Q: What surface of the target does this nanobody cover?

A: It covers a patch of helices and adjoining loops on a TIGR01244 family phosphatase from Sphingomonadales. All structures and binding outcomes here are predicted rather than measured.

Q: The target sequence is: MIRQIDESMMVSGQLYPERLGDLGVAMVINNRPDREEPGQPSSAEIEAAAAAAGIAYHHIPIAGGFSDAQVQEMQDALSAAEGPTLAFCKSGTRSIYLWALARARMGDDADALLAKGAAAGYDLTPIRGYLA

The starting nanobody is: EVQLVESGGGLVQPGGSLTLSCAASGSDFSPYPMAWYRQAPGKKRELVAGIFNLAPTTYMDSVKGRFTISRDNAKNSVYLQMNSLRAEDTAVYYCAAIDLDYPFNPKYWGQGTLVTVSS

This is the structural model for those sequences.
Amino acid sequence: MIRQIDESMMVSGQLYPERLGDLGVAMVINNRPDREEPGQPSSAEIEAAAAAAGIAYHHIPIAGGFSDAQVQEMQDALSAAEGPTLAFCKSGTRSIYLWALARARMGDDADALLAKGAAAGYDLTPIRGYLA
Amino acid sequence: EVQLVESGGGLVQPGGSLTLSCAASGSDFSPYPMAWYRQAPGKKRELVAGIFNLAPTTYMDSVKGRFTISRDNAKNSVYLQMNSLRAEDTAVYYCAAIDLDYPFNPKYWGQGTLVTVSS
């Protein structure tokens, strides 16, 4: 299920290569490490499908927590976006957490980020201390 | 599945110190971000301190400089060192774990340990 966060940003659970052409997005960010589950499409498979559809692609895998480098990579990708962006992982939680961490460093208000998360069906309060 | 068990609560004088411990079992707790919450009588449960891979660790304003959260992955444990305790710190303290695949965190909670700060 794809969840709209704001006008330019969506998150979802696992994305499959055959669906990329239908998304209507300018960029896809994959926040899932390869080989987490049997049958999971690899980053290489998603990247190839994104290229075929004319979609910019970034792989910023998240496992167990976040690093300054991962947040910076997310900031860079979001700053370079030329249209709507979809970020995905297994359930969307890693993606929206990383998005919020990146947006906060770009100057977005912490209360606004929490409200967008809640409206999209995600509770961002555990990371609130990093957003202010 | 993760189980969390807190210990170390008790009665302490104002200005005193306590160390809370949280033992995790059921899975490798090192991949989970961890936090301490507290709930005082008649108040909402509130985030006290959180530990993620990101540095620095986070704290609520009223405990900054007095409380320190730390973890020992070899022991599957997280700690809250509480110094310069005040009456307003009286609460049940809960250990909590965040599952980064779950939308409504914290997913796992301990049973709580009571801290009473009283003269």

With each chain numbered sequentially, not by an antibody scheme, where do they meet?

A: The binder's CDR2 lies against target Phe66, Leu101 and the helix bearing Pro126, Ile127 and Tyr130. CDR3 reaches target Lys90, Arg94, Tyr97 and the loop around Asp123. Each round is compared with the parent sequence, the best design so far.

Q: What do T58L, L100W and Y102T do?

A: Together they are expected to hurt badly. In the parent, Thr58 rests on target Gly129 and Tyr130, Leu100 sits among target Gly64, Phe66, Arg94 and Tyr97, and the Tyr102 backbone hydrogen-bonds to target Thr93. The variant has no reliable placement. Tryptophan may be too bulky, but its effect is not isolated.

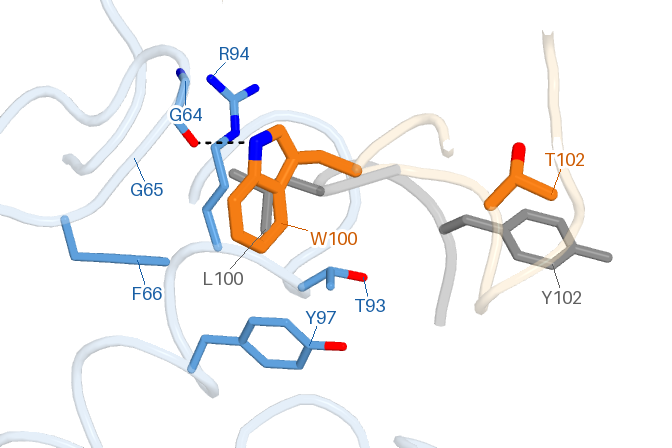
L100W and Y102T near target Phe66, Thr93, Arg94 and Tyr97, with old side chains gray, new ones orange and target residues blue. These views use one predicted model apiece and draw its polar contacts as dashes; the text goes by what most predictions agree on, which may be fewer bonds.

Q: And F52Y, L100P and Y102G?

A: This set is also expected to hurt greatly. Binder Phe52 normally meets target Pro126, Ile127 and Tyr130, and the new contacts are uncertain. Proline could disturb the backbone hydrogen bond between binder Leu100 and target Arg94, though any of the substitutions might contribute.

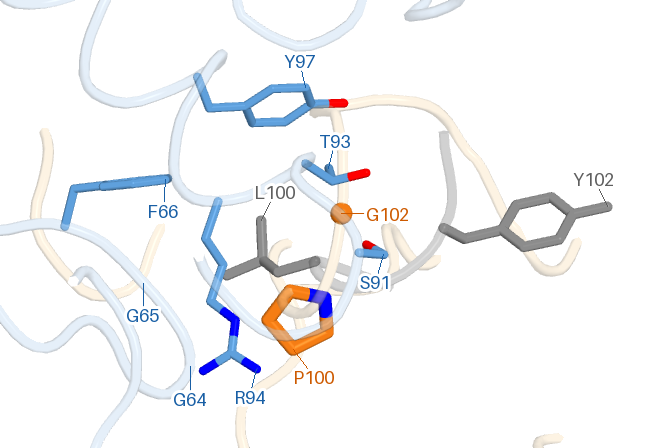
L100P and Y102G overlaid on the parent pose, beside target Phe66, Thr93, Arg94 and Tyr97.

Q: What about F52Y alone?

A: It is expected to hurt severely. The binder no longer docks convincingly, although it gains only a hydroxyl. The largely nonpolar site at target Pro126, Ile127 and Tyr130 probably offers that group too little room or no partner.

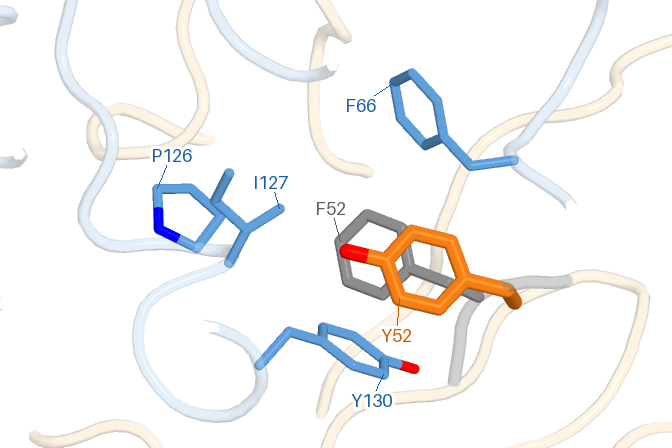
F52Y overlaid on the parent pose, among target Phe66, Pro126, Ile127 and Tyr130.

Q: How does P103V fare?

A: Valine is expected to hurt a great deal. Binder Pro103 leans on target Tyr122 and shares a backbone hydrogen bond with target Asp123. The variant's position is unresolved, perhaps because proline's ring holds CDR3 in shape.

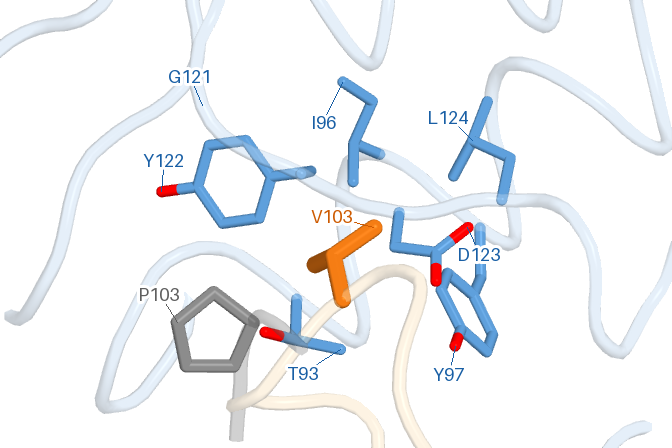
P103V on the parent pose, near target Gly121, Tyr122 and Asp123.

Q: What comes of F52Y, P56T and N105I?

A: They are expected to hurt sharply. The parent hydrogen-bonds to target Tyr130 through its Pro56 backbone and to target Tyr97 through Asn105. No dependable arrangement emerges for the variant. F52Y alone could account for that, so this round says little about the others.

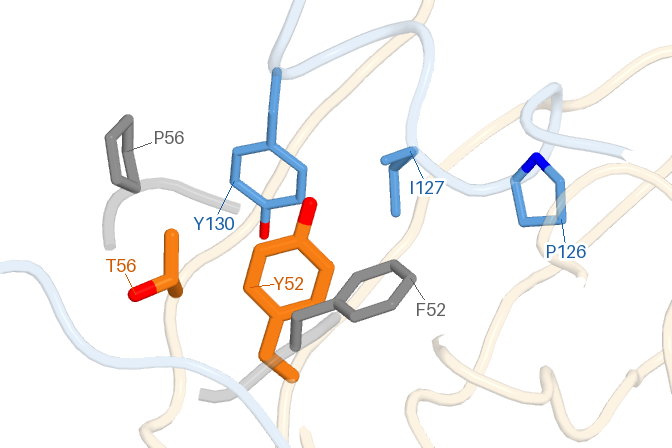
F52Y and P56T on the parent pose, beside target Pro126, Ile127 and Tyr130.

Q: And P31R, in CDR1?

A: That is expected to help, and it enters the parent sequence. Proline grazes target Gly64 and Gly65, while arginine only brushes Gly64. Elsewhere, binder Leu47 gains contact with target Pro126, but the hydrogen bonds from binder Leu100 to target Arg94 and binder Asn105 to target Tyr97 disappear. These contacts do not clearly explain the gain.

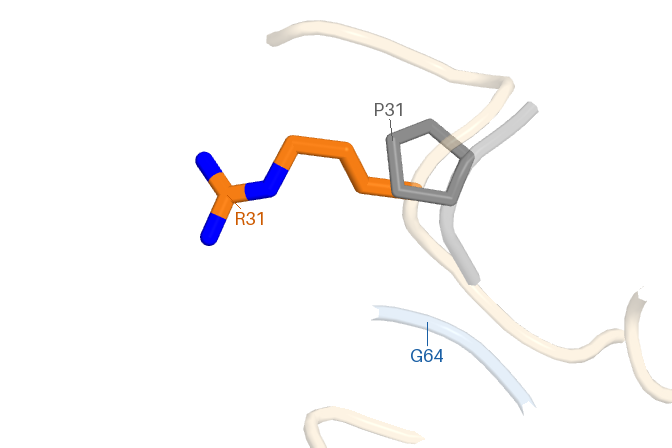
P31R beside target Gly64.

Q: What happens with F104G?

A: Glycine here is expected to hurt considerably. Binder Phe104 lies against target Gly121, and without its ring the binder cannot be placed reliably. Lost nonpolar surface or a floppier CDR3 could be responsible.

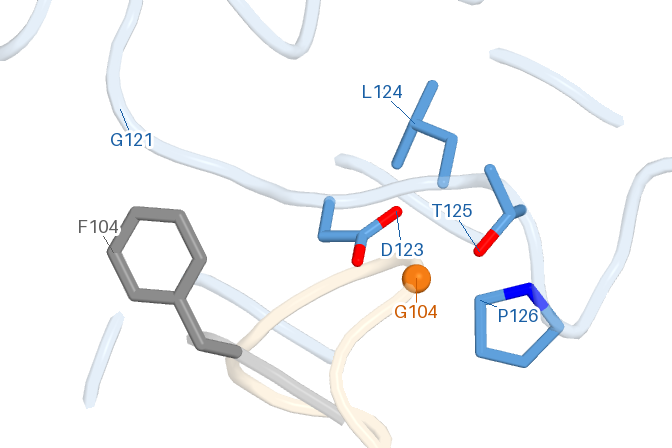
F104G on the parent pose, near target Gly121, Asp123 and Pro126.

Q: How about D28T, P56M and Y102G?

A: The combination is expected to hurt. In the parent, Asp28 in CDR1 has no consistent target partner, Pro56 sits by target Tyr130, and the Tyr102 backbone bonds to target Thr93. The variant's contacts are too uncertain to reveal a cause.

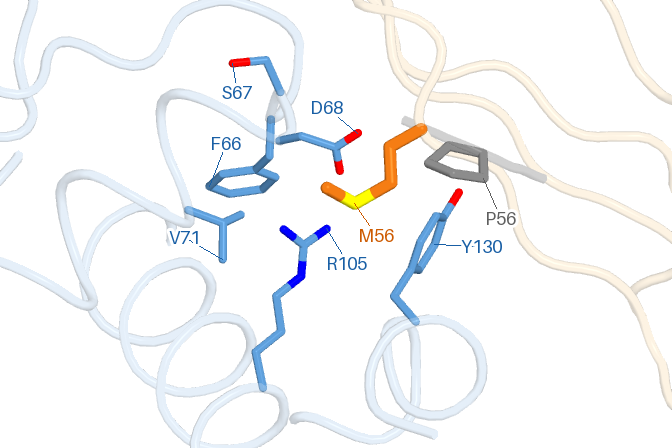
P56M near target Phe66, Ser67, Asp68 and Tyr130.

Q: And F52L, L100T and D101A?

A: These are expected to hurt heavily. Binder Phe52 and Leu100 both touch target Phe66, while binder Asp101 meets target Lys90, bonds through its backbone to Ser91 and forms a salt bridge with Arg94. No trustworthy complex results. Smaller side chains and a lost charge are plausible causes, but cannot be separated.

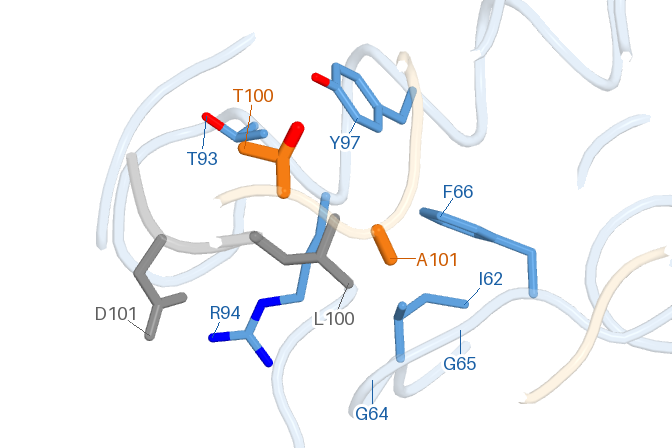
L100T and D101A on the parent pose, near target Gly64, Phe66, Arg94 and Tyr97.

Q: What does F104L do?

A: Leucine is expected to help, and it joins P31R in the parent sequence. Where phenylalanine presses on target Gly121, leucine only skims Gly121 and Asp123, so tighter packing is not an evident explanation. Given the glycine result, the loop may need a substantial side chain without needing a ring.

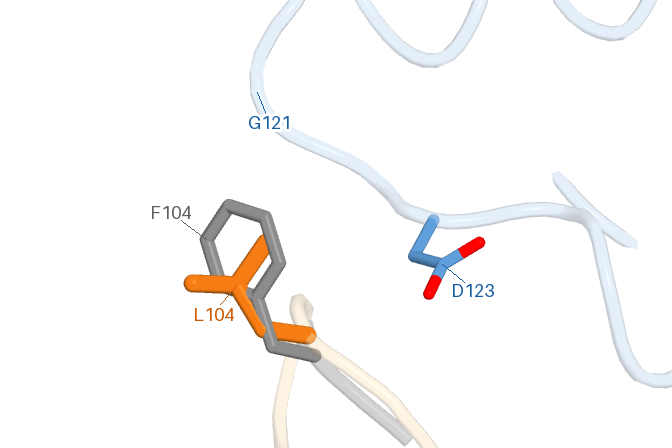
F104L beside target Gly121 and Asp123.

Q: What about P56M by itself?

A: Alone, it is expected to hurt. Proline only brushes target Tyr130, whereas methionine lies against Phe66, Ser67 and Tyr130. The binder shifts, bringing its Pro33 onto target Gly64 and its Gly50 and Ile51 backbones into hydrogen bonds with target Tyr130. However, binder Phe52, Ile98 and Leu100 lose target Ile127, Pro126 and Tyr97, respectively, which may outweigh those gains.

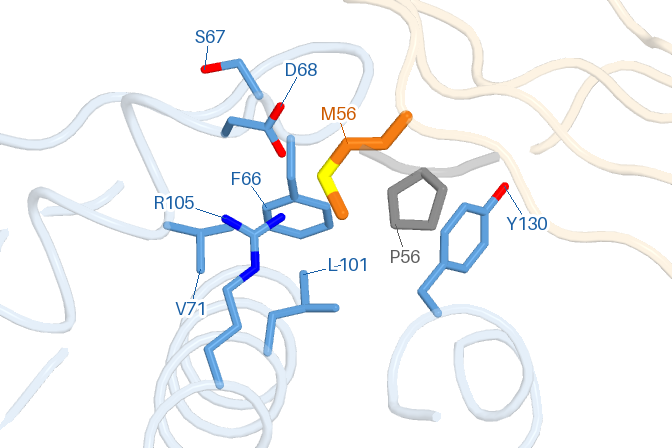
P56M with the old binder overlaid on the new pose, near target Phe66, Ser67 and Tyr130.

Q: And D101R?

A: Reversing this charge is expected to hurt badly. Binder Asp101 pairs with target Arg94 beside Lys90. Arginine would probably be repelled by both, and the variant finds no settled position.

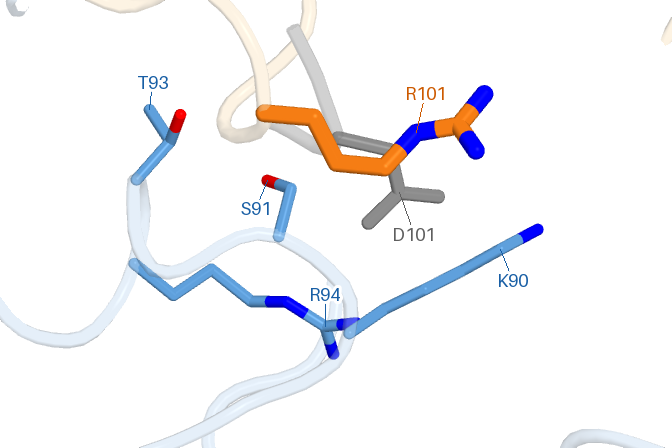
D101R on the parent pose, beside target Lys90, Ser91, Thr93 and Arg94.

Q: How do N53S, P56V and N105V fare?

A: As a group, they are expected to hurt greatly. The parent's contacts here are light: Asn53 with target Gly65 and Phe66, Pro56 with target Tyr130, and Asn105 with target Thr93, Tyr97, Asp123 and Pro126. The variant's docking is uncertain, and such faint contacts do not explain the drop.

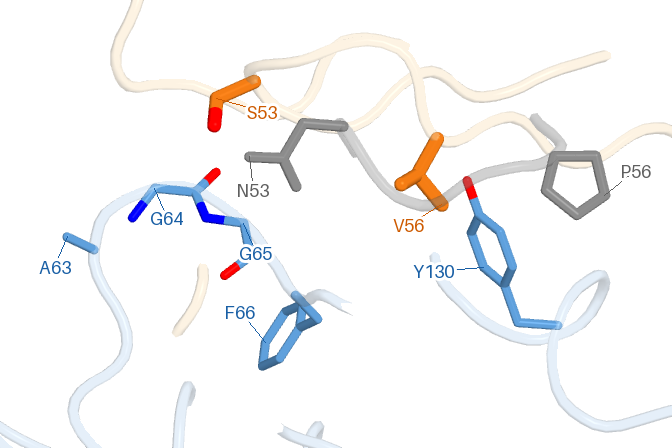
P56V and N53S on the parent pose, near target Gly64, Gly65, Phe66 and Tyr130.

Q: What about P56N?

A: Asparagine is expected to hurt severely. Proline's glancing contact with target Tyr130 gives way to an ill-defined complex. CDR2 may miss proline's rigidity, with a short polar side chain unable to compensate through packing as methionine partly might.

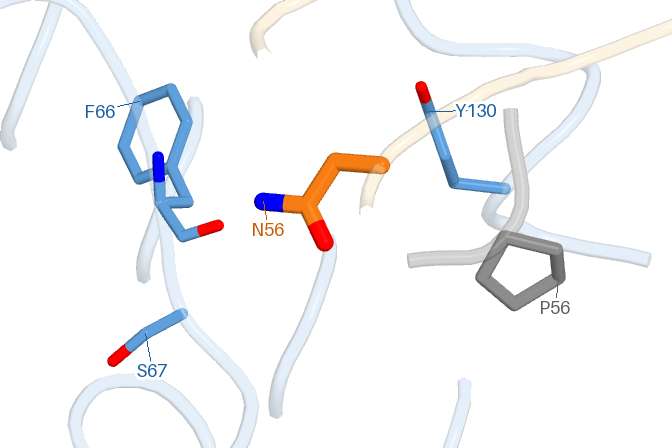
P56N on the parent pose, near target Phe66, Ser67 and Tyr130.

Q: And A55G, P56M and Y102G?

A: Together they are expected to help, and all are carried forward. Binder Gly55 gives up alanine's light touch on target Asp68, while Met56 goes beyond proline's reach to lie against target Ser67, Asp68 and Tyr130. Binder Gly102 keeps the backbone bond to target Thr93.

The binder's Pro33, Gly50 and Ile51 gain the same contacts as with P56M alone, without that round's losses, although its Pro103 leaves target Tyr122. Glycine may let CDR2 accommodate methionine, but no single substitution can take the credit.

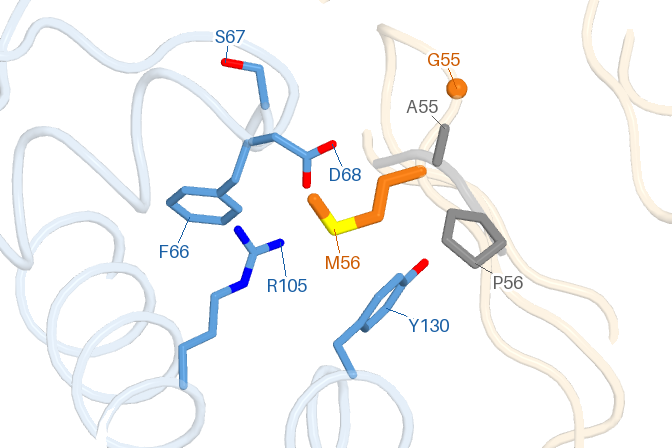
P56M and A55G near target Ser67, Asp68 and Tyr130.

Q: Which design ranks highest overall?

A: The one carrying P31R, A55G, P56M, Y102G and F104L, which is predicted to bind far better than the start: EVQLVESGGGLVQPGGSLTLSCAASGSDFSRYPMAWYRQAPGKKRELVAGIFNLGMTTYMDSVKGRFTISRDNAKNSVYLQMNSLRAEDTAVYYCAAIDLDGPLNPKYWGQGTLVTVSS

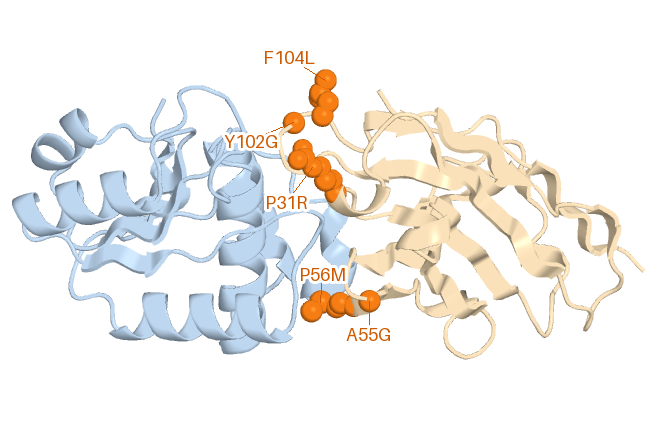
The whole final complex, with the target pale blue, the binder pale orange and side chains that differ from the start as orange spheres.

Q: What does this target want from a binder?

A: The predictions favor nonpolar anchors: phenylalanine at binder position 52 against target Phe66, Leu101, Ile127 and Tyr130, and leucine at 100 between target Phe66 and Tyr97, though that leucine is never varied alone. They also favor aspartate at 101 facing target Arg94, proline at 103, leucine at 104 and, for unclear reasons, arginine at 31. Backbone hydrogen bonds to target Thr93 and Tyr130 support the modelled interface, and binder Met56 is favored only alongside glycines at 55 and 102.

In the binder, the predictions argue against tyrosine at 52, asparagine at 56, arginine at 101, valine at 103 and glycine at 104.